User: A lysine on a helix of my target, 2-hydroxychromene-2-carboxylate isomerase from Hyphomicrobiales, meets both acidic and hydrophobic side chains of a nanobody. How is the interface built around it?

Target: MADKDPIAFYFDIFSPFAYLASHRIDAIAMRYGRTTDWRPVLVGITVLKVMGMKPLMTYPLKGPYLRRDAERLAQMWNVPFQFHGLKGHHSLNAMRAYVWLKQSDPALAKRFAQAMYRRLWVDNQDITQPEDVMVEAAKLGIDTTELRAAITSDAIKKALKDEVESAINKGVFGVPFVIADDEPFFGCDHLPMLEHWLEHGRWKTA

Starting nanobody: QVQLVESGGGLVQVGGSLRLSCVVSGSTLGLLIIGWYRQAPGKRREMVADILGDIEPDYAGSVKGRFTISRDNAKKTSYLQMNNVKPEDTGVYYCRLSVLGEYWGQGTQVTVSS

Backbone model:
Amino acid sequence: MADKDPIAFYFDIFSPFAYLASHRIDAIAMRYGRTTDWRPVLVGITVLKVMGMKPLMTYPLKGPYLRRDAERLAQMWNVPFQFHGLKGHHSLNAMRAYVWLKQSDPALAKRFAQAMYRRLWVDNQDITQPEDVMVEAAKLGIDTTELRAAITSDAIKKALKDEVESAINKGVFGVPFVIADDEPFFGCDHLPMLEHWLEHGRWKTA
Amino acid sequence: QVQLVESGGGLVQVGGSLRLSCVVSGSTLGLLIIGWYRQAPGKRREMVADILGDIEPDYAGSVKGRFTISRDNAKKTSYLQMNNVKPEDTGVYYCRLSVLGEYWGQGTQVTVSS
């Protein structure tokens, strides 16, 4: 049952919808005998730049709708969530840390990503500075001296850039974004379509 | 077709300055992932500088503080400003674009003379 490629889950700590989807994606995959591969993206400072767009939360009509949508979805899914203003924040250091951890311990890297998600979207604390990353990493028993050296290294900076480059070249334009057997799904509202695809392997049901 | 054309190479004296340009045509996407590489005779092509989105540009250690990469998405052009050049900066300079494929220019020769 595990002879198919992992389901790619493209995420950014800075996305509230990717945070919400992160609570469901592994369980969805497991229900259909699949595994997941959580792949980093830097939406605001890379993908949106390609599209010539501002962060969606900053638009006058669309922003308030998306905030409401994130809040109601969190309630429906019983996910802790407190909306955080994103001004002056970014996920670069957190995502560099994620890449380094994933190279040796993907399960620990996922727990780290979840800790950074909670820090931002539950505790409304900054994730931008290296110190913000080190605080959360220390709670997980991660060697913060090694981690600090890693996130400033050319090797890890390049590794994250390569991940983001790969995502863009697969057509990832926002998060959450899922690719399962070359079929793409954007947004929390497409998780039911992902389940349909995993169950049937086709779109036509009759 | 996506095409990259470098220009601005030539002869420059040690300590001098030179500005390279890379004009991109045939792409509907911006210069999201754009970089400059160089190859000295008998050496492998190496990264000089690159940009991915709004992440701070990366530079090879040998050019930090002397070279600056930039881009103008309206003109579909990337620039490499080379200041305080050294003999080891001699080589063929290539631009690279990576957006739904990997694309290289033909290269432009830079020769640093004393």

Expert: That lysine is target K161. It forms salt bridges with binder D50 and D58, while L52 and I55, also in CDR2, lie against it. CDR1 covers target V50, and CDR3 reaches target E165 and N169. Numbering runs sequentially along each chain and follows no antibody scheme. All structures and binding changes here are computational predictions, with no laboratory measurement behind them.

User: Taking this nanobody as the baseline, what does L52F do? The leucine touches target T46, K161 and V164.

Expert: Predicted affinity is essentially unchanged. The phenylalanine meets the same target residues, suggesting room for either hydrophobic side chain. Elsewhere, binder G30 gains a backbone hydrogen bond with target V50, while binder S98 loses its bond to target N169. The baseline stays.

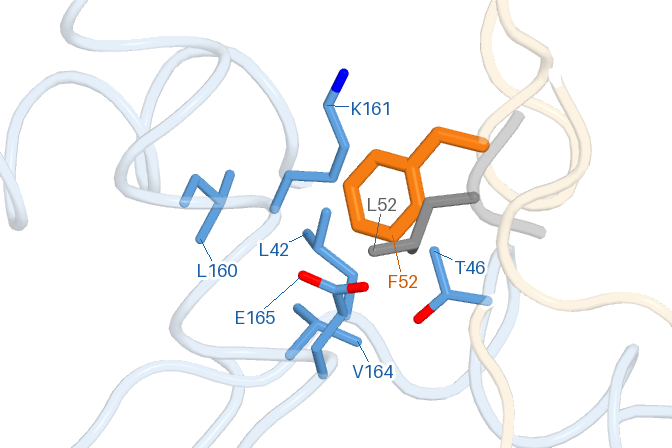
Binder L52F near target T46, K161 and V164, with the old side chain gray, the new one orange and target residues blue. In every panel, a dashed line is a polar contact in that particular model; the text follows the consensus of the predictions, so the two can differ.

User: What about L29I, I55G and G101D together? L29 touches target V50, I55 sits among target L42, T46, L92 and K161, and the G101 backbone bonds to target N169.

Expert: This mutant shows a large predicted loss and cannot be placed reliably on the target. Removing the hydrophobic side chain of I55 is a plausible cause, though either other substitution could contribute.

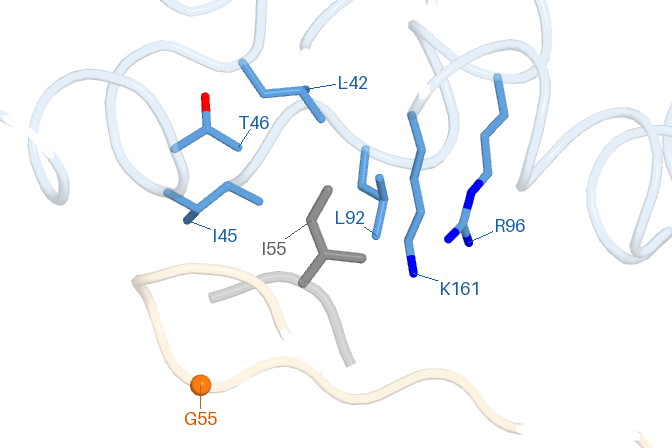
Binder I55G, overlaid on the baseline pose, among target L42, T46, L92 and K161.

User: And L52I with E56G? L52 rests against target T46, K161 and V164, and E56 forms a salt bridge with target R96.

Expert: Predicted affinity decreases, and the binding geometry becomes uncertain. Glycine cannot keep the salt bridge, and isoleucine branches closer to the backbone than leucine, so it may fit differently. Their effects cannot be separated.

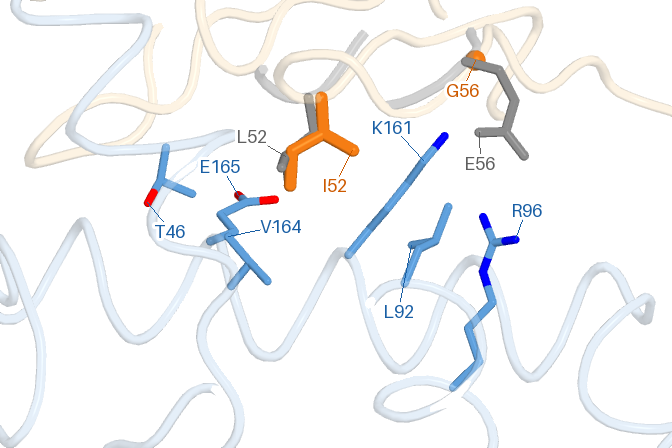
Binder L52I and E56G with target T46, R96, K161 and V164.

User: Binder S98 hydrogen-bonds to target E165 and N169. What happens with S98G?

Expert: Affinity is expected to stay about level, so the baseline keeps serine. Glycine gives up the E165 contact but bonds to N169 through its backbone, which suggests that the hydroxyl is dispensable.

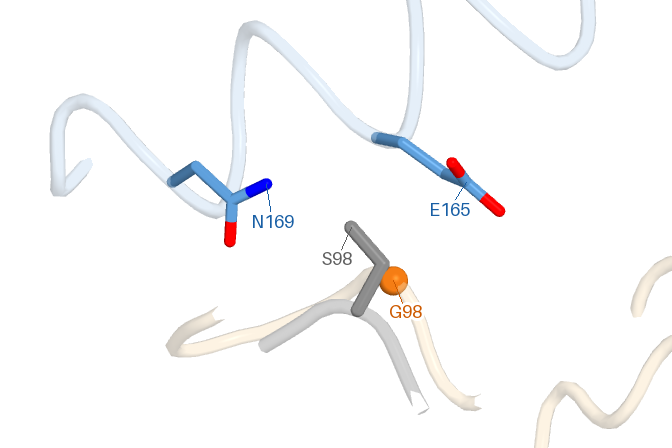
Binder S98G beside target E165 and N169.

User: How do L32D and D58N fare? L32 contacts target T46, V50 and I168, while D58 pairs with target K161.

Expert: They are expected to reduce affinity sharply, and no dependable arrangement of the complex emerges. L32D would put a charge against a largely nonpolar patch, and D58N removes a charge facing the lysine. Either could be costly.

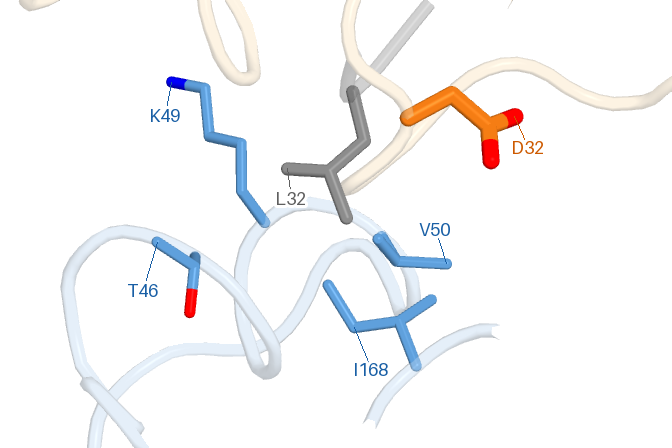
Binder L32D, overlaid on the baseline pose, near target T46, K49, V50 and I168.

User: Suppose the mutant carries L52G, I55L and D58G. All three original residues touch target K161, with L52 also reaching target V164 and I55 target L92.

Expert: The predicted loss is large, leaving the nanobody's position unresolved. The glycines strip away both packing and a salt bridge around K161, which probably matters, although the part played by I55L is unknown.

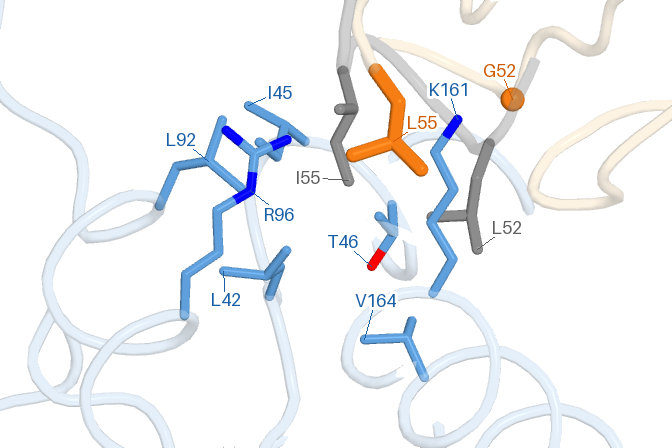
Binder I55L and L52G, overlaid on the baseline pose, with target T46, L92, K161 and V164.

User: In CDR1, L32 lies on target T46, V50 and I168, and I33 on target E165 and I168. What of L32P with I33F?

Expert: There is no appreciable predicted change, and neither substitution is kept. Proline contacts target K49 and V50, while F33 takes over the leucine's former partners. The ring may simply compensate for the smaller residue next door.

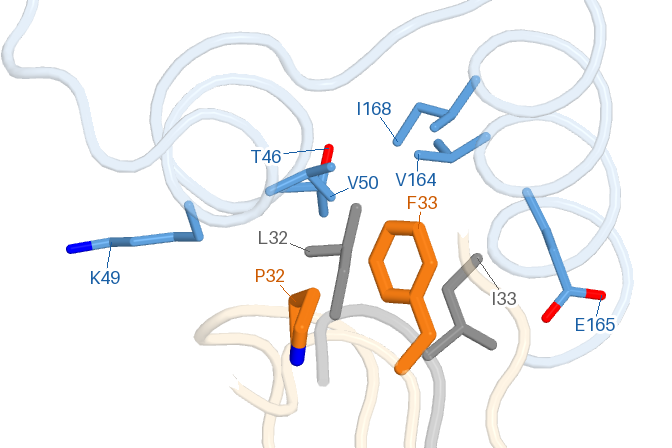
Binder I33F and L32P with target T46, K49, V50 and I168.

User: What if that same leucine, on target T46, V50 and I168, is changed alone, as L32A?

Expert: Predicted affinity increases, and this mutant becomes the baseline. A32 touches target K49 and V50, and binder I33 and V99 now reach V50 too. A small side chain here may let the neighboring loops settle closer around the valine.

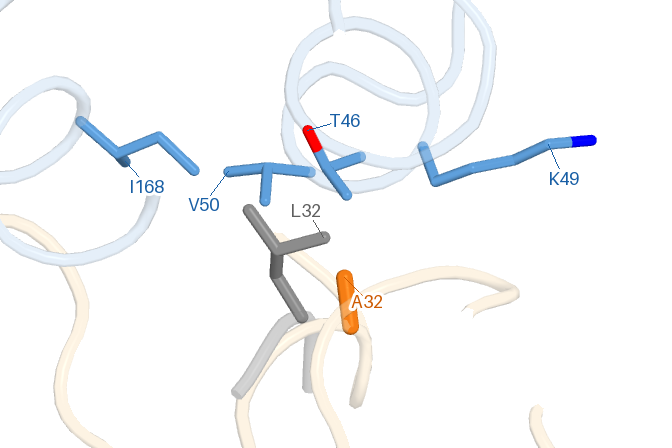
Binder L32A near target T46, K49, V50 and I168.

User: In this baseline, I55 touches target T46 and L92, and E56 pairs with target R96 and K157. What follows from I55Y and E56M?

Expert: A steep predicted loss follows, with no trustworthy placement from which to read contacts. Tyrosine may be too bulky for the isoleucine's space, and methionine cannot form the salt bridges. Neither substitution is carried forward.

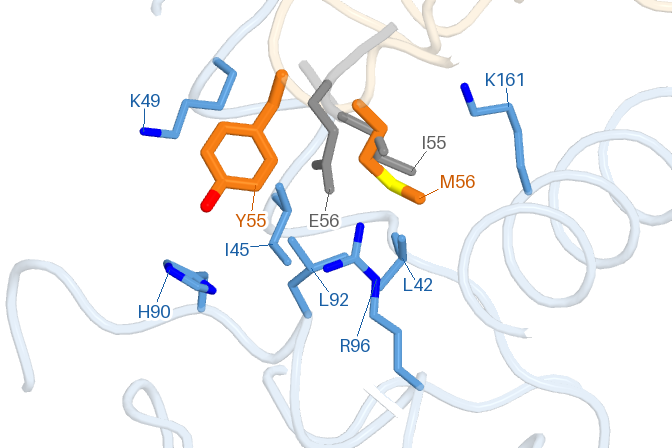
Binder E56M and I55Y with target L42, I45, L92 and R96.

User: How about T28D with L52F? T28 has no consistent target contact, and L52 still meets target T46, K161 and V164.

Expert: The pair is expected to enhance affinity, and both enter the baseline. F52 keeps those partners and adds target E165, while D28 makes no lasting contact. Binder L29 and the G30 backbone engage target V50, although binder E56 and K64 lose their salt bridges. The broader ring may fit better alongside A32, but L52F alone is neutral in the starting nanobody, so T28D could contribute too.

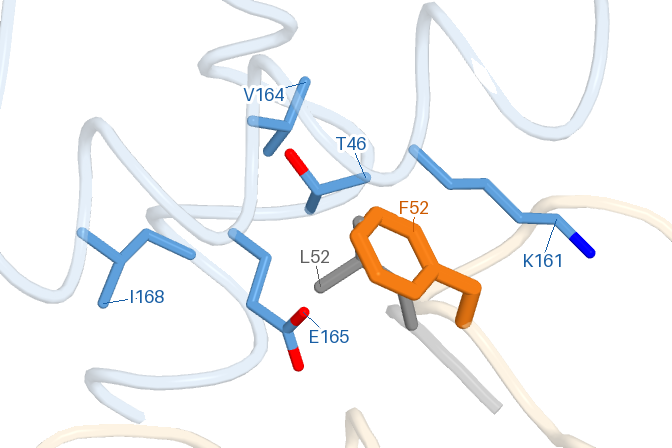
Binder L52F among target T46, K161, V164, E165 and I168.

User: Binder G30 now shares a backbone hydrogen bond with target V50. What does G30Y do?

Expert: It brings a predicted gain and joins the baseline. The backbone bond persists, and the tyrosine lies across target V50, M51 and G52. The likely benefit is that a side chain covers surface that glycine leaves open.

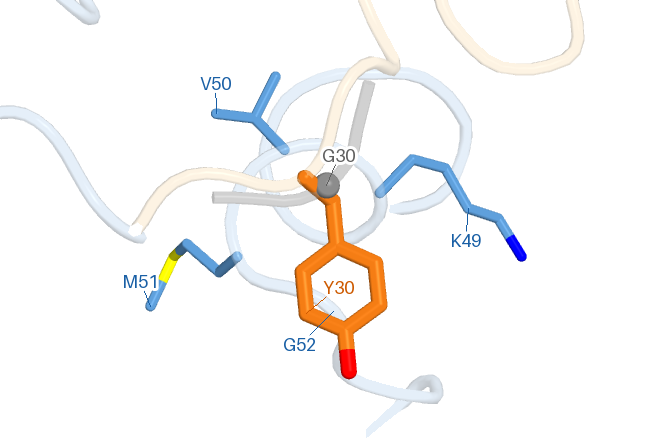
Binder G30Y beside target K49, V50, M51 and G52.

User: Consider Y30L, S98G and L100G. Y30 covers target V50, M51 and G52, S98 bonds to target E165, and the backbones of S98 and L100 bond to target N169.

Expert: Predicted affinity increases, making this mutant the baseline. L30 keeps the V50 and G52 contacts but not M51, and both glycines retain the backbone bonds to N169. Binder V99 now rests against target E165, though binder E102 also comes near that like charge. Glycine's flexibility may help CDR3 fit along the helix, but no single substitution can take the credit, and S98G alone is neutral in the starting nanobody.

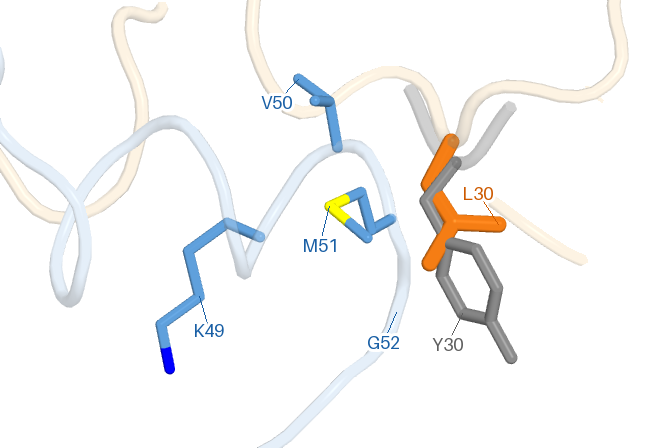
Binder Y30L beside target K49, V50, M51 and G52.

User: What is expected of A32I, V99T and G101T? A32 touches target K49 and V50, V99 touches target E165 and I168, and the G101 backbone bonds to target N169.

Expert: They are expected to reduce affinity greatly. I32 adds target T46, T99 shifts to target K161, D162 and E165, and T101 loses steady contact. Binder L29 and the L30 backbone also let go of target V50. The larger residues at 32 and 101 may displace the loops, with the new hydrogen bonds from T99 failing to compensate.

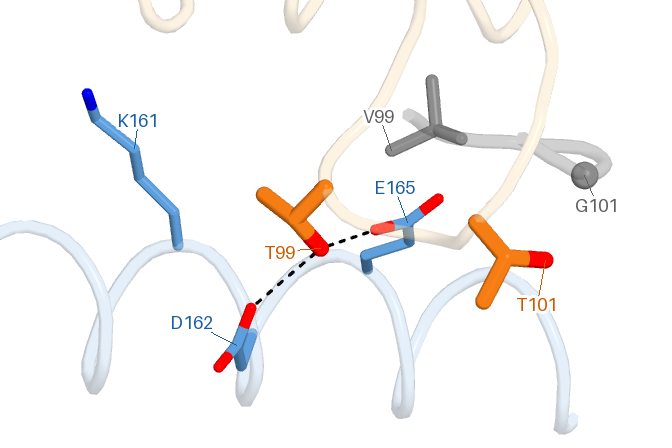
Binder V99T and G101T near target K161, D162 and E165, with the baseline overlaid on the mutant's pose.

User: And F52N with G53S? F52 lies against target T46, K161, V164 and E165, while G53 only grazes target I45, T46 and K49.

Expert: Predicted affinity decreases markedly, and the complex is too uncertain to describe. Asparagine probably cannot replace the ring's nonpolar surface, and serine could crowd the turn or restrict its backbone.

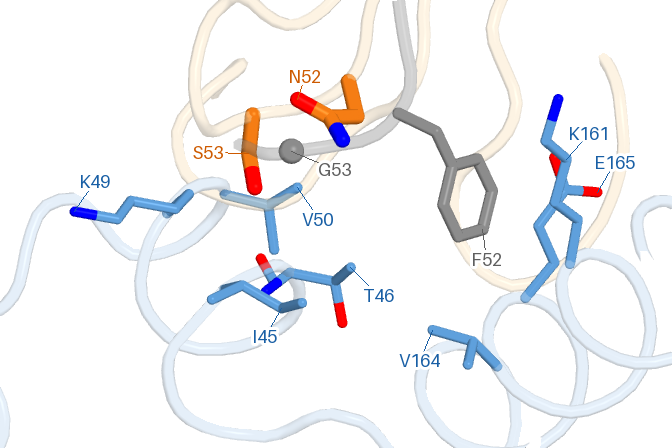
Binder F52N and G53S, overlaid on the baseline pose, with target I45, T46, K49 and K161.

User: Take F52M, R96K and G100E in the binder. F52 sits between target T46 and the K161 helix, binder R96 pairs with target E165, and the G100 backbone bonds to target N169.

Expert: This combination gives a large predicted loss, without a well-defined binding mode. Methionine lacks the flat ring, lysine may not reproduce arginine's salt bridge geometry, and glutamate adds negative charge near E165. Any of these could be responsible.

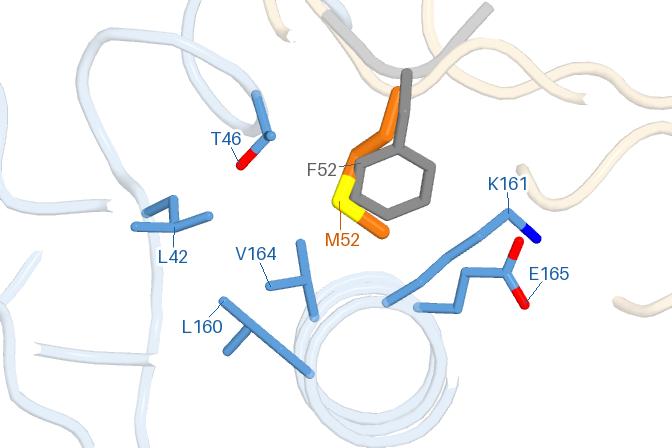
Binder F52M among target T46, K161, V164 and E165.

User: What about L29N with F52L? L29 touches target V50, and F52 contacts target T46, K161, V164 and E165.

Expert: Predicted affinity decreases steeply. L52 keeps the ring's partners, and N29 spreads over target V50, M51 and G52, but binder L30 loses both its packing and its backbone bond to V50. This points to a disturbed CDR1, although the smaller side chain at 52 may also cost something.

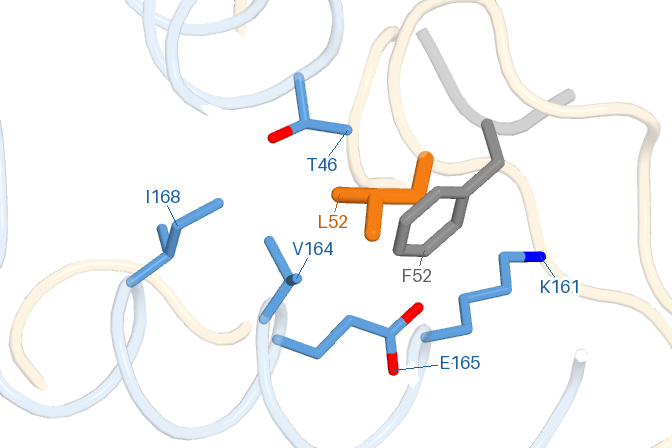
Binder F52L with target T46, K161, V164, E165 and I168.

User: Binder G98, G100 and G101 all bond to target N169 through their backbones. How does a mutant with G98R, G100S and G101H compare?

Expert: It is expected to reduce affinity substantially, and its placement is unreliable. The added side chains may prevent the loop shape that presents the backbone to N169. Glycine is not required throughout, however, since earlier baselines make such bonds with S98 and L100.

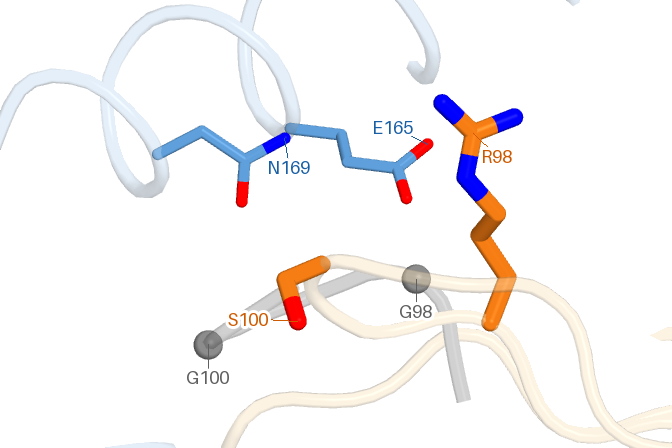
Binder G98R and G100S beside target E165 and N169.

User: Which design comes out best overall?

Expert: The current baseline does, with a large predicted gain over the starting nanobody and a confidently modelled interface. Relative to the start, it carries T28D, G30L, L32A, L52F, S98G and L100G.

Final nanobody: QVQLVESGGGLVQVGGSLRLSCVVSGSDLLLAIIGWYRQAPGKRREMVADIFGDIEPDYAGSVKGRFTISRDNAKKTSYLQMNNVKPEDTGVYYCRLGVGGEYWGQGTQVTVSS

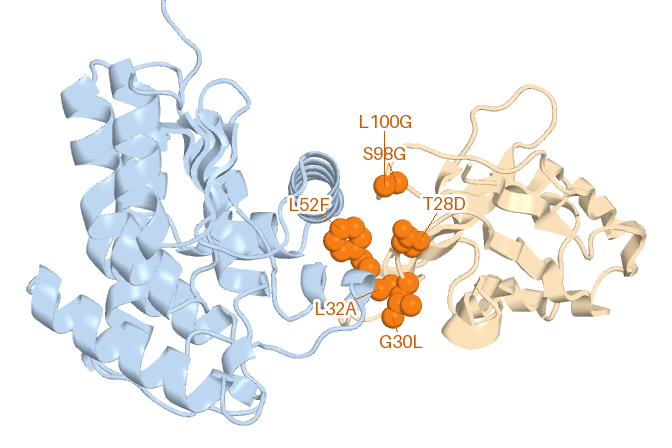
The whole final complex, with the target pale blue, the binder pale orange and side chains that differ from the start as orange spheres.

User: So what does this target want from a binder?

Expert: The predictions favor nonpolar cover around target V50: leucine at binder 29, leucine or tyrosine at 30 with its backbone bond intact, and a small alanine at 32. Positions 30 and 32 have the clearest support, because single substitutions there give predicted gains.

Around target K161, they favor a large hydrophobic residue at binder 52, with phenylalanine in the best design, and the acidic binder residues D50 and D58 nearby. Binder I55 supplies aliphatic contact with target L92. Binder D54, never varied, pairs with target K49 and bonds to the backbone of target I45.

In CDR3, they favor binder R96 opposite target E165, nonpolar V99 against target I168, and glycines at 98, 100 and 101 offering their backbones to target N169.

The predictions disfavor mutants with polar residues at binder 29, 32, 52 or 99, glycine or tyrosine at 55, no charge at 58, or side chains at 53 and 101. Those warnings all come from combined substitutions, so the cost of each one remains an inference.